Nanobody substitutions against a Caldicellulosiruptor reverse transcriptase-like protein

The target, a reverse transcriptase-like protein from Caldicellulosiruptor: MYKGYFDGASKGNPGPAGAGIVIVNPAGNVMLEYSKELGIKTNNEAEYLALIELLQKALELGIKELEIMGDSQLVINQVFGDWNINMPHLYALYEQATELLEKFDKVKARWIPREKNQLADSLSNSAITKPPPNIFPAEKLEQITDHIFIAHGTEDYAVDVLHKACTCPDFTHRRRECKHLLAAYRVVDKSKKEIETTT

The starting nanobody: QVQLVESGGGLVQAGDSLRLSCAASGRARFEYDMGWFRQAPGKERERVASIDWDGEETDYADSVKGRFTISRDNAKRTLYLQMNTLKPEDTAVYYCAAELNGRPLYWGQGTQVTVSS

A model of the two together, with the target as the first chain:
Amino acid sequence: MYKGYFDGASKGNPGPAGAGIVIVNPAGNVMLEYSKELGIKTNNEAEYLALIELLQKALELGIKELEIMGDSQLVINQVFGDWNINMPHLYALYEQATELLEKFDKVKARWIPREKNQLADSLSNSAITKPPPNIFPAEKLEQITDHIFIAHGTEDYAVDVLHKACTCPDFTHRRRECKHLLAAYRVVDKSKKEIETTT
Amino acid sequence: QVQLVESGGGLVQAGDSLRLSCAASGRARFEYDMGWFRQAPGKERERVASIDWDGEETDYADSVKGRFTISRDNAKRTLYLQMNTLKPEDTAVYYCAAELNGRPLYWGQGTQVTVSS
């Protein structure tokens, strides 16, 4: 039977996250080592996404009978055991994993301690990079005045570079620089550099 | 949900043999490690035997080694316990369980085995 190992890792909860996947054939030889950047995720989201990646990669390889191993007690017990899933965002990932599992002929799962999941853990951690720059596209900024922009994101937000404020939920909740402010700063700073070099 | 139903218990004499069965239903694609447990009156439930999901690894309590044999037929989704050379101290309610990492997740309702001297 093929063996699949998965690990999800994050630097912070939430934080920069990665998935690590190892598939071992019945002869005991590693046939796949795979890692993937996940962006900003919680620990549990990263573990669920790593399981989903394992299942997808196994199916791509034509594997229909799989022993699944991971060091997340929550994921193993929610998917294969009897633990309840009370968080809506985890339930959505559970449903994705379950849909993929239905495509297998036979599955078995085992929780393993982290020290027995070292290769998958190494792959997940090596996949972690700096978060993708949280770059708001400049083409979605509309400049109204020298200091005021409208950011056309999920909704329209007012951005004031003079007072260093934005009306978006991220700024109003956290009171620190959001991606809209940073994007507007780049426009203002670029304009300053162009003026300085042309005159 | 996995449902487990034991059968094959009864009243026998010391030295007799008995074969217990445990039929599993639900979650047909998922394979679990399995175990037989027993509980004598006034005692704690104890593990008697265990078998891994594909039947390759088995383990037994010292009190039953050489007398009891655990086996499984995954095509029939059925677990077995062959009990030979039964003793009065084997008298108990016998339970099958589906397990994850040695932790029972699903239990049967149990079947009584009574061994008279």
């Amino acid at each position: 039977m093929y063996k699949g190992y998965f690990d999800g890792a994050s630097k912070g909860n939430p934080g920069p996250a990665g998935a690590g996947i190892v598939i071992v054939n019945p002869a005991g030889n590693v046939m796949l080592e795979y890692s993937k950047e996940l962006g900003i995720k919680t620990n549990n989201e990263a573990e669920y996404l790593a399981l989903i990646e394992l299942l997808q990669k196994a199916l791509e390889l034509g594997i229909k009978e799989l022993e699944i191993m991971g060091d997340s007690q929550l994921v193993i017990n929610q998917v294969f055991g009897d633990w309840n899933i009370n968080m809506p965002h985890l339930y959505a990932l559970y449903e994705q994993a379950t849909e993929l599992l239905e495509k297998f002929d036979k599955v078995k799962a085992r929780w393993i301690p982290r020290e027995k999941n070292q290769l998958a853990d190494s792959l997940s951690n090596s996949a972690i990079t700096k978060p993708p720059p949280n770059i708001f596209p400049a083409e979605k900024l509309e400049q109204i005045t020298d200091h005021i922009f409208i950011a056309h994101g999920t909704e329209d937000y007012a951005v004031d570079v003079l007072h260093k404020a934005c009306t978006c939920p991220d700024f109003t909740h956290r009171r620190r620089e959001c991606k809209h402010l940073l994007a507007a700063y780049r426009v203002v700073d670029k304009s300053k550099k162009e003026i300085e070099t042309t005159t | 949900q996995v449902q487990l139903v034991e059968s094959g218990g009864g009243l026998v004499q010391a030295g007799d043999s008995l074969r217990l069965s445990c039929a599993a239903s639900g979650r047909a694609r998922f394979e679990y490690d399995m175990g037989w447990f027993r509980q004598a009156p006034g005692k704690e439930r104890e593990r008697v035997a265990s078998i891994d999901w594909d039947g390759e690894e088995t383990d037994y309590a010292d009190s039953v080694k050489g007398r009891f044999t655990i086996s499984r037929d995954n095509a029939k989704r059925t677990l077995y316990l062959q009990m030979n050379t039964l003793k009065p101290e084997d008298t108990a309610v016998y339970y099958c369980a589906a397990e994850l990492n040695g932790r029972p997740l699903y239990w049967g309702q149990g079947t009584q085995v009574t061994v008279s001297s």

The site combines target helices bearing I76, N77, V79, F80, L101 and E102, a loop containing G81 and D82, and a strand from K106 to W111. The binder reaches it mainly through CDR1 and CDR3. Each chain is numbered sequentially, without an antibody scheme. All structures and outcomes are computed rather than measured, so real binding may differ.

Substitutions are always in the binder. Each variant is built on and compared with the template, the best design so far.

Problem: Is the A28P/L100F variant predicted to bind more strongly than the template, or more weakly?

Solution: Far more weakly, with no reliable pose. In the template, A28 in CDR1 has no steady contact, while L100 in CDR3 rests against target I76. Proline may distort its loop, or phenylalanine may crowd the helix; the pair cannot separate these explanations.

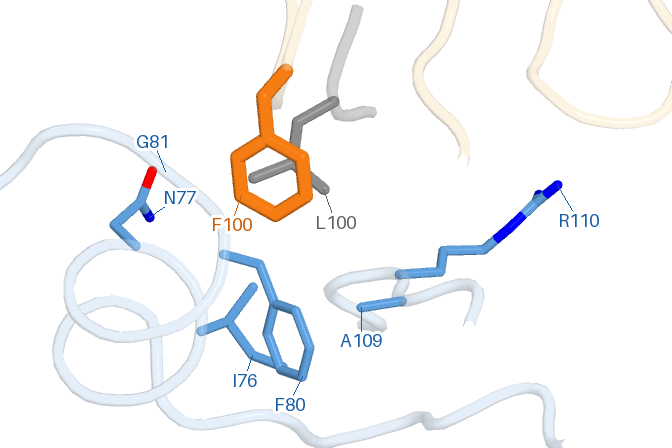
L100F, with the old side chain gray, the new one orange, and target residues including I76 and F80 blue. Here and below, any dashes link polar atoms that lie close in one sampled model; a bond that most other predictions lack is treated as absent in the text.

Problem: Classify the predicted effect of R103G/L105V on affinity: enhancing, neutral or detrimental?

Solution: Strongly detrimental, leaving the binder's placement uncertain. In the template's CDR3, R103 hydrogen-bonds to target N77 and forms a salt bridge with target D82, while L105 lies against target G81. Glycine cannot replace either polar contact and may also loosen the loop.

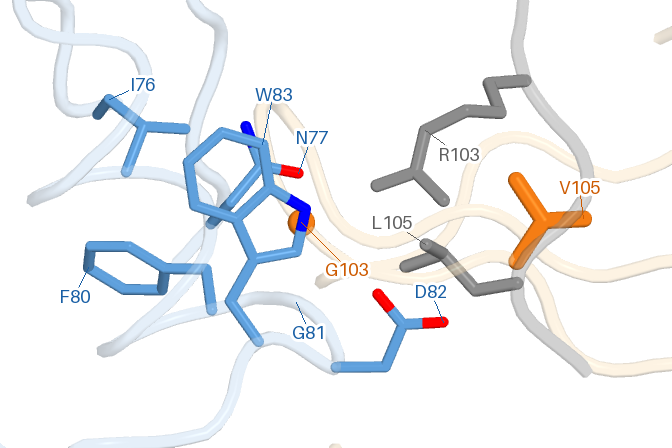
R103G/L105V laid onto the template's pose, near target N77, G81 and D82.

Problem: Does F30Y/D33S make the modelled association less stable?

Solution: Yes, it becomes less stable. In CDR1, serine gives up D33's salt bridge to target K108. Y30 keeps target F80 and L101 but loses V107, and binder R27 loses its bond to the target V79 backbone. The missing charge pair is a plausible cause, though not isolated.

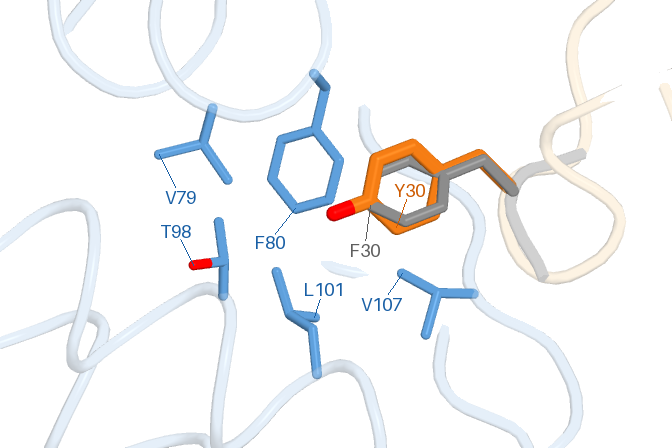
F30Y among target F80, L101 and V107.

Problem: Is E31F expected to give a stronger binder or a weaker one?

Solution: A much weaker one, without a convincing pose. E31 in CDR1 lies along target K106 and pairs its backbone with target V107. A rigid, uncharged ring may fit poorly beside the lysine and disturb that pairing.

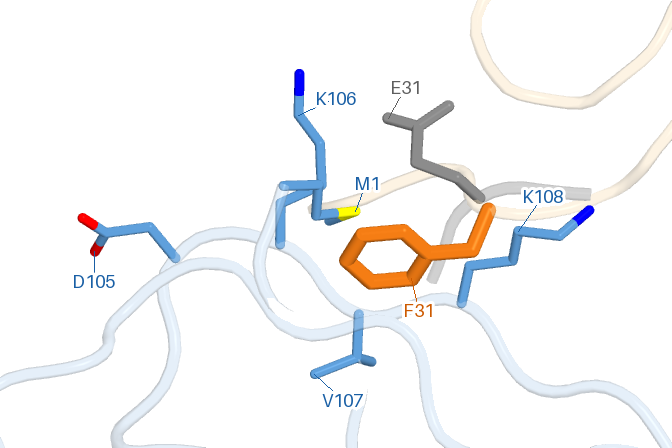
E31F laid onto the template's pose, beside target K106 and V107.

Problem: Is E31S/L100F enhancing, neutral or detrimental for computed affinity?

Solution: Severely detrimental, and no dependable complex emerges. Serine offers less surface than glutamate to target K106, while phenylalanine adds bulk where leucine meets target I76. Both variants containing L100F fare badly, but each carries another substitution that could be responsible.

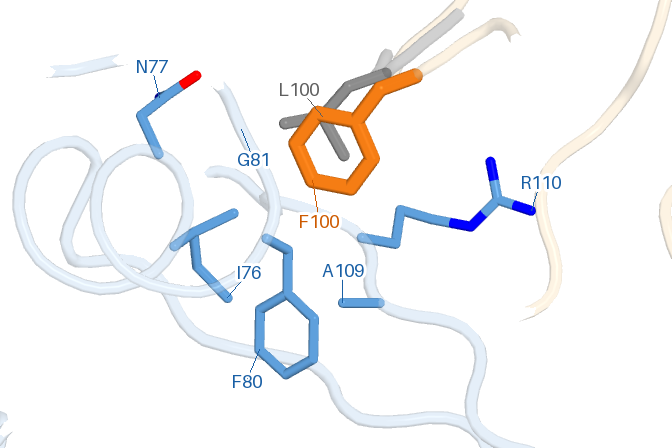
L100F near target I76, N77 and F80.

Problem: Is E31Y/L100V predicted to destabilize the association?

Solution: Yes, greatly, and the binder cannot be placed with confidence. Tyrosine puts a ring beside target K106, as E31F does, and valine may be too short to reproduce leucine's contact with target I76.

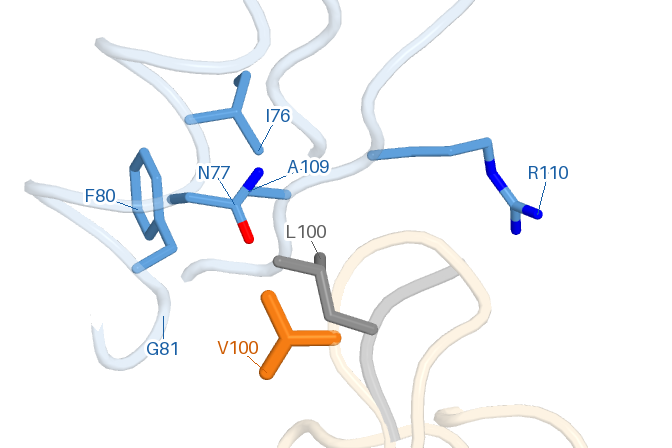
L100V laid onto the template's pose, near target I76 and F80.

Problem: Which better describes the modelled L105K variant: a stronger binder or a weaker one?

Solution: A weaker one. Where leucine touches target G81, lysine hydrogen-bonds to target N77 and leans on target D82. Binder R103 loses its bonds to both, although binder Y106 gains one to the target G81 backbone. Lysine seems to compete with the arginine, and the exchange costs a salt bridge.

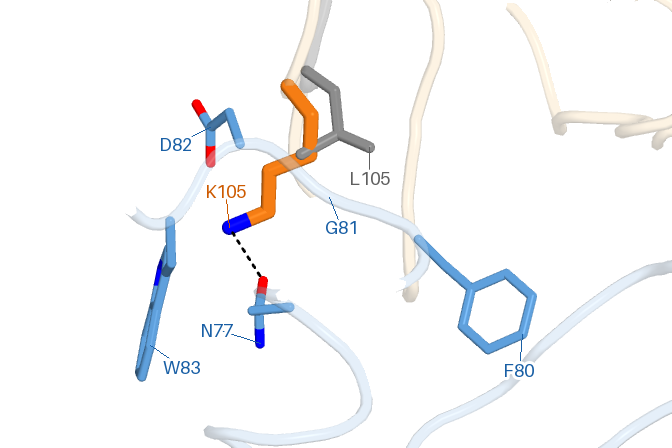
L105K beside target N77, G81 and D82.

Problem: Classify R27T by its expected effect on affinity: enhancing, neutral or detrimental?

Solution: Strongly detrimental, with no trustworthy pose. R27 in CDR1 donates hydrogen bonds to the backbone of target V79 and F80. Threonine can also donate, but probably cannot reach those carbonyls.

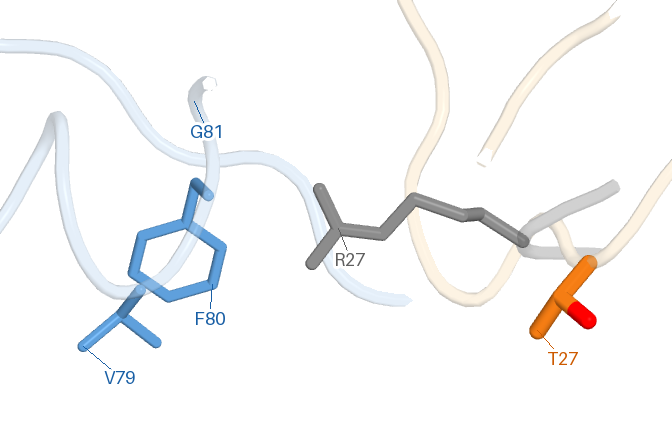
R27T near target V79, F80 and G81.

Problem: Does A28T/F30Y make the predicted association less stable?

Solution: No, it becomes more stable, and this variant is now the template. T28 grazes target K106, where alanine has no steady contact. Y30 covers target F80, L101 and V107, just as phenylalanine does. These small differences do not clearly explain the gain, but tyrosine's acceptance here casts more suspicion on D33S in the earlier pair.

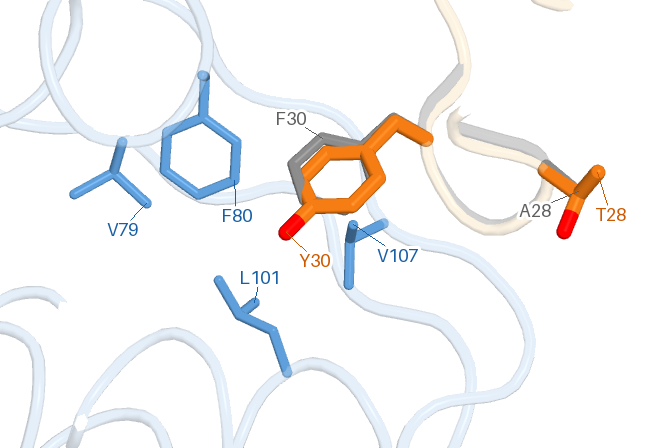
A28T/F30Y with target F80, L101 and V107.

Problem: Should R27S/E31W be expected to strengthen binding or weaken it?

Solution: To weaken it. S27 loses arginine's bonds to the backbone of target V79 and F80. W31 keeps the packing against target K106 and the backbone bond to target V107, but lacks the salt bridge that E31 makes with that lysine in this template. Either loss could contribute.

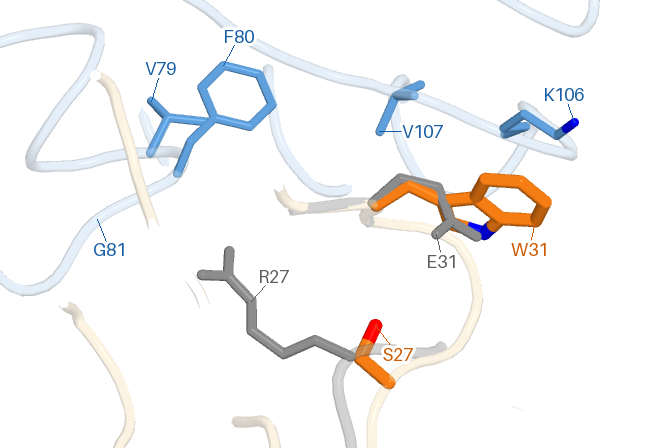
R27S/E31W with target V79, F80, K106 and V107.

Problem: Is the modelled effect of R27W/L105N on affinity enhancing, neutral or detrimental?

Solution: Very detrimental, and the pose is unresolved. Tryptophan lacks the flexible reach and multiple donors that arginine offers the backbone of target V79 and F80. Asparagine puts a polar group where leucine meets target G81. Their separate effects are unknown.

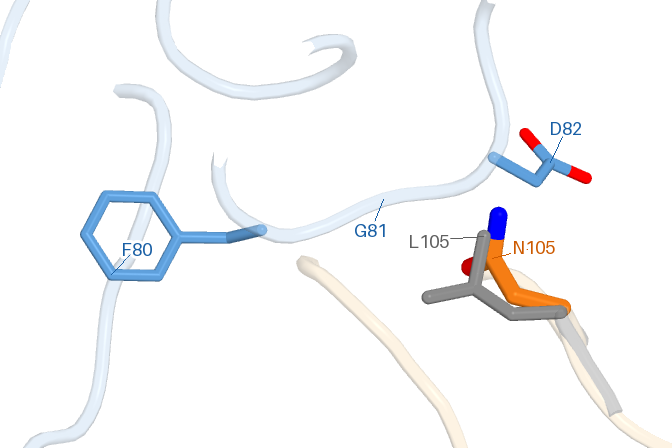
L105N laid onto the template's pose, near target F80, G81 and D82.

Problem: Does L105V alone lower the computed stability of the complex?

Solution: No, stability rises, and V105 joins the template. Valine sits against target D82 as well as G81, and binder L100 gains contact with target F80. The shorter nonpolar side chain may let CDR3 settle closer. This points to R103G as the liability in R103G/L105V, although the template differs.

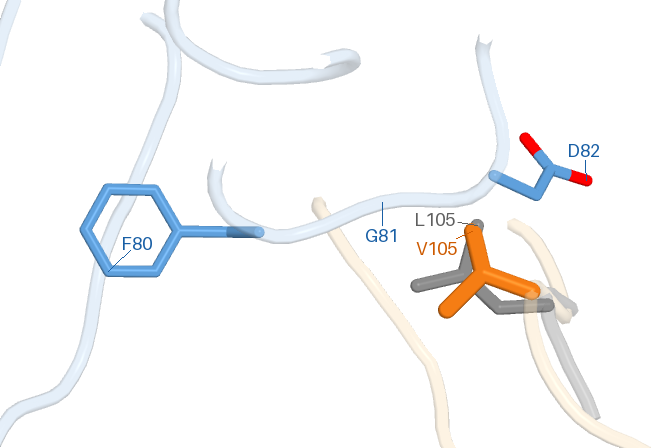
L105V beside target F80, G81 and D82.

Problem: Is R29Y predicted to make a stronger binder or a weaker one?

Solution: A far weaker one, lacking a credible pose. In this template, the only steady contact of R29 in CDR1 is a backbone bond to target V107, which tyrosine could also make, so the contacts do not explain the result. Arginine's charge may matter near target E102.

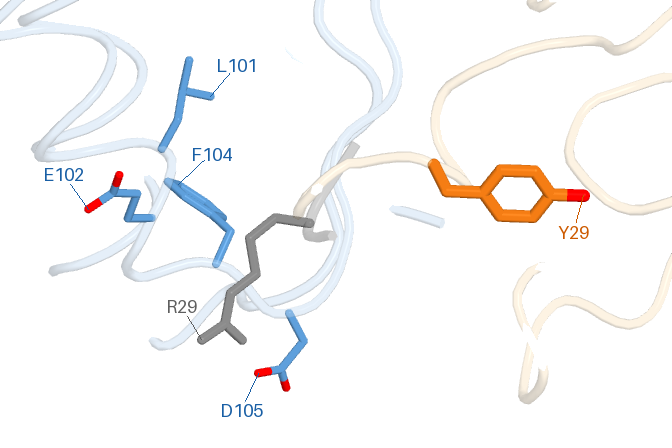
R29Y laid onto the template's pose, near target E102 and F104.

Problem: Classify the computed effect of Y30V/E31I on affinity: enhancing, neutral or detrimental?

Solution: Enhancing, and both substitutions enter the template. V30 keeps target F80 but gives up L101 and V107. I31 preserves the packing against target K106 and the backbone bond to target V107. Binder R29 gains a salt bridge to target E102, and binder W53 in CDR2 now touches target K106. Beta-branched residues favor extended backbones, which may suit pairing with the target strand, but neither substitution can be credited alone.

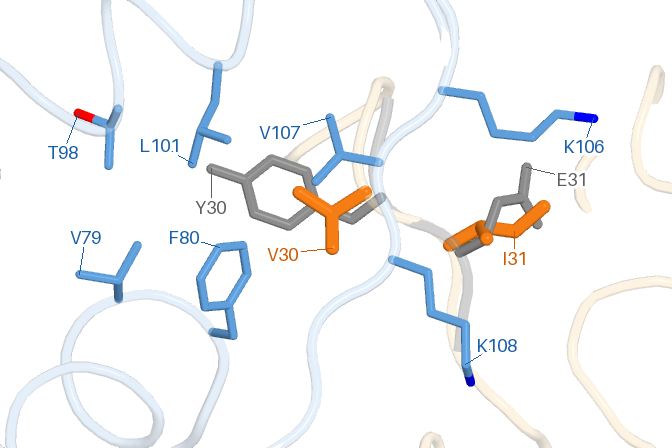
Y30V/E31I with target F80, L101, K106 and V107.

Problem: Does Y32N/Y106H make the modelled association less stable?

Solution: No, stability is about the same, and the template stays. N32 in CDR1 loses tyrosine's bond to the target F80 backbone. H106 in CDR3 only brushes target F80 and G81, where tyrosine bonds to the latter's backbone. Binder R27, R29 and L100 also lose their respective links to target Y94, E102 and F80. The contacts do not explain why these losses cost so little.

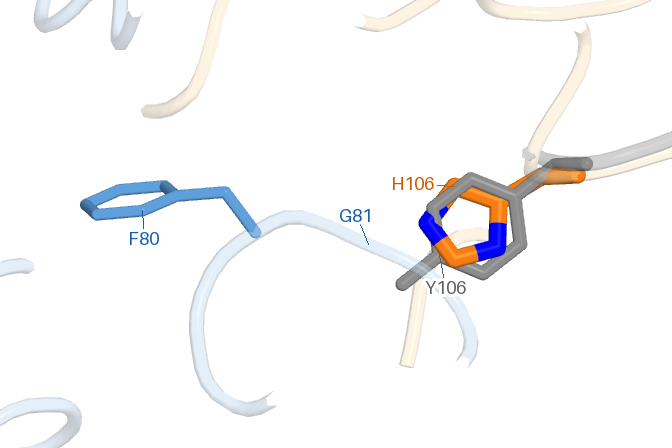
Y106H beside target F80 and G81.

The best design overall carries A28T/F30V/E31I/L105V relative to the start, has a confidently modelled interface and is predicted to bind far better: QVQLVESGGGLVQAGDSLRLSCAASGRTRVIYDMGWFRQAPGKERERVASIDWDGEETDYADSVKGRFTISRDNAKRTLYLQMNTLKPEDTAVYYCAAELNGRPVYWGQGTQVTVSS

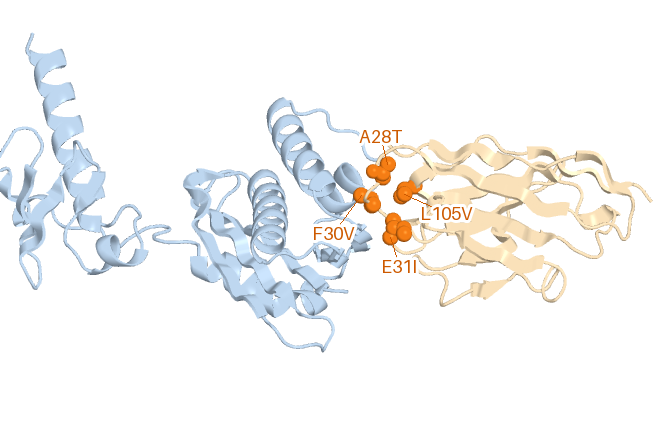
The final complex, with the target pale blue, the binder pale orange and side chains that differ from the start as orange spheres.

The predictions favor a CDR1 whose backbone pairs with target V107 through binder positions 29 and 31. Around that pairing, they favor a long donor, R27, for the target V79 backbone, a positive R29 near target E102, and probably an acidic D33 for target K108. Compact, branched V30 and I31 work together against target F80 and K106, while binder W53 covers target M1, K106 and K108.

In CDR3, they favor keeping L100 against target I76 and F80, and R103 between target N77 and D82, with a small nonpolar valine at 105 over the target loop. Binder N101 bonds to the target W111 backbone, though no variant tests it. The predictions argue against replacing the interface arginines, placing aromatic rings at binder positions 29 or 31, or adding a competing positive charge at 105.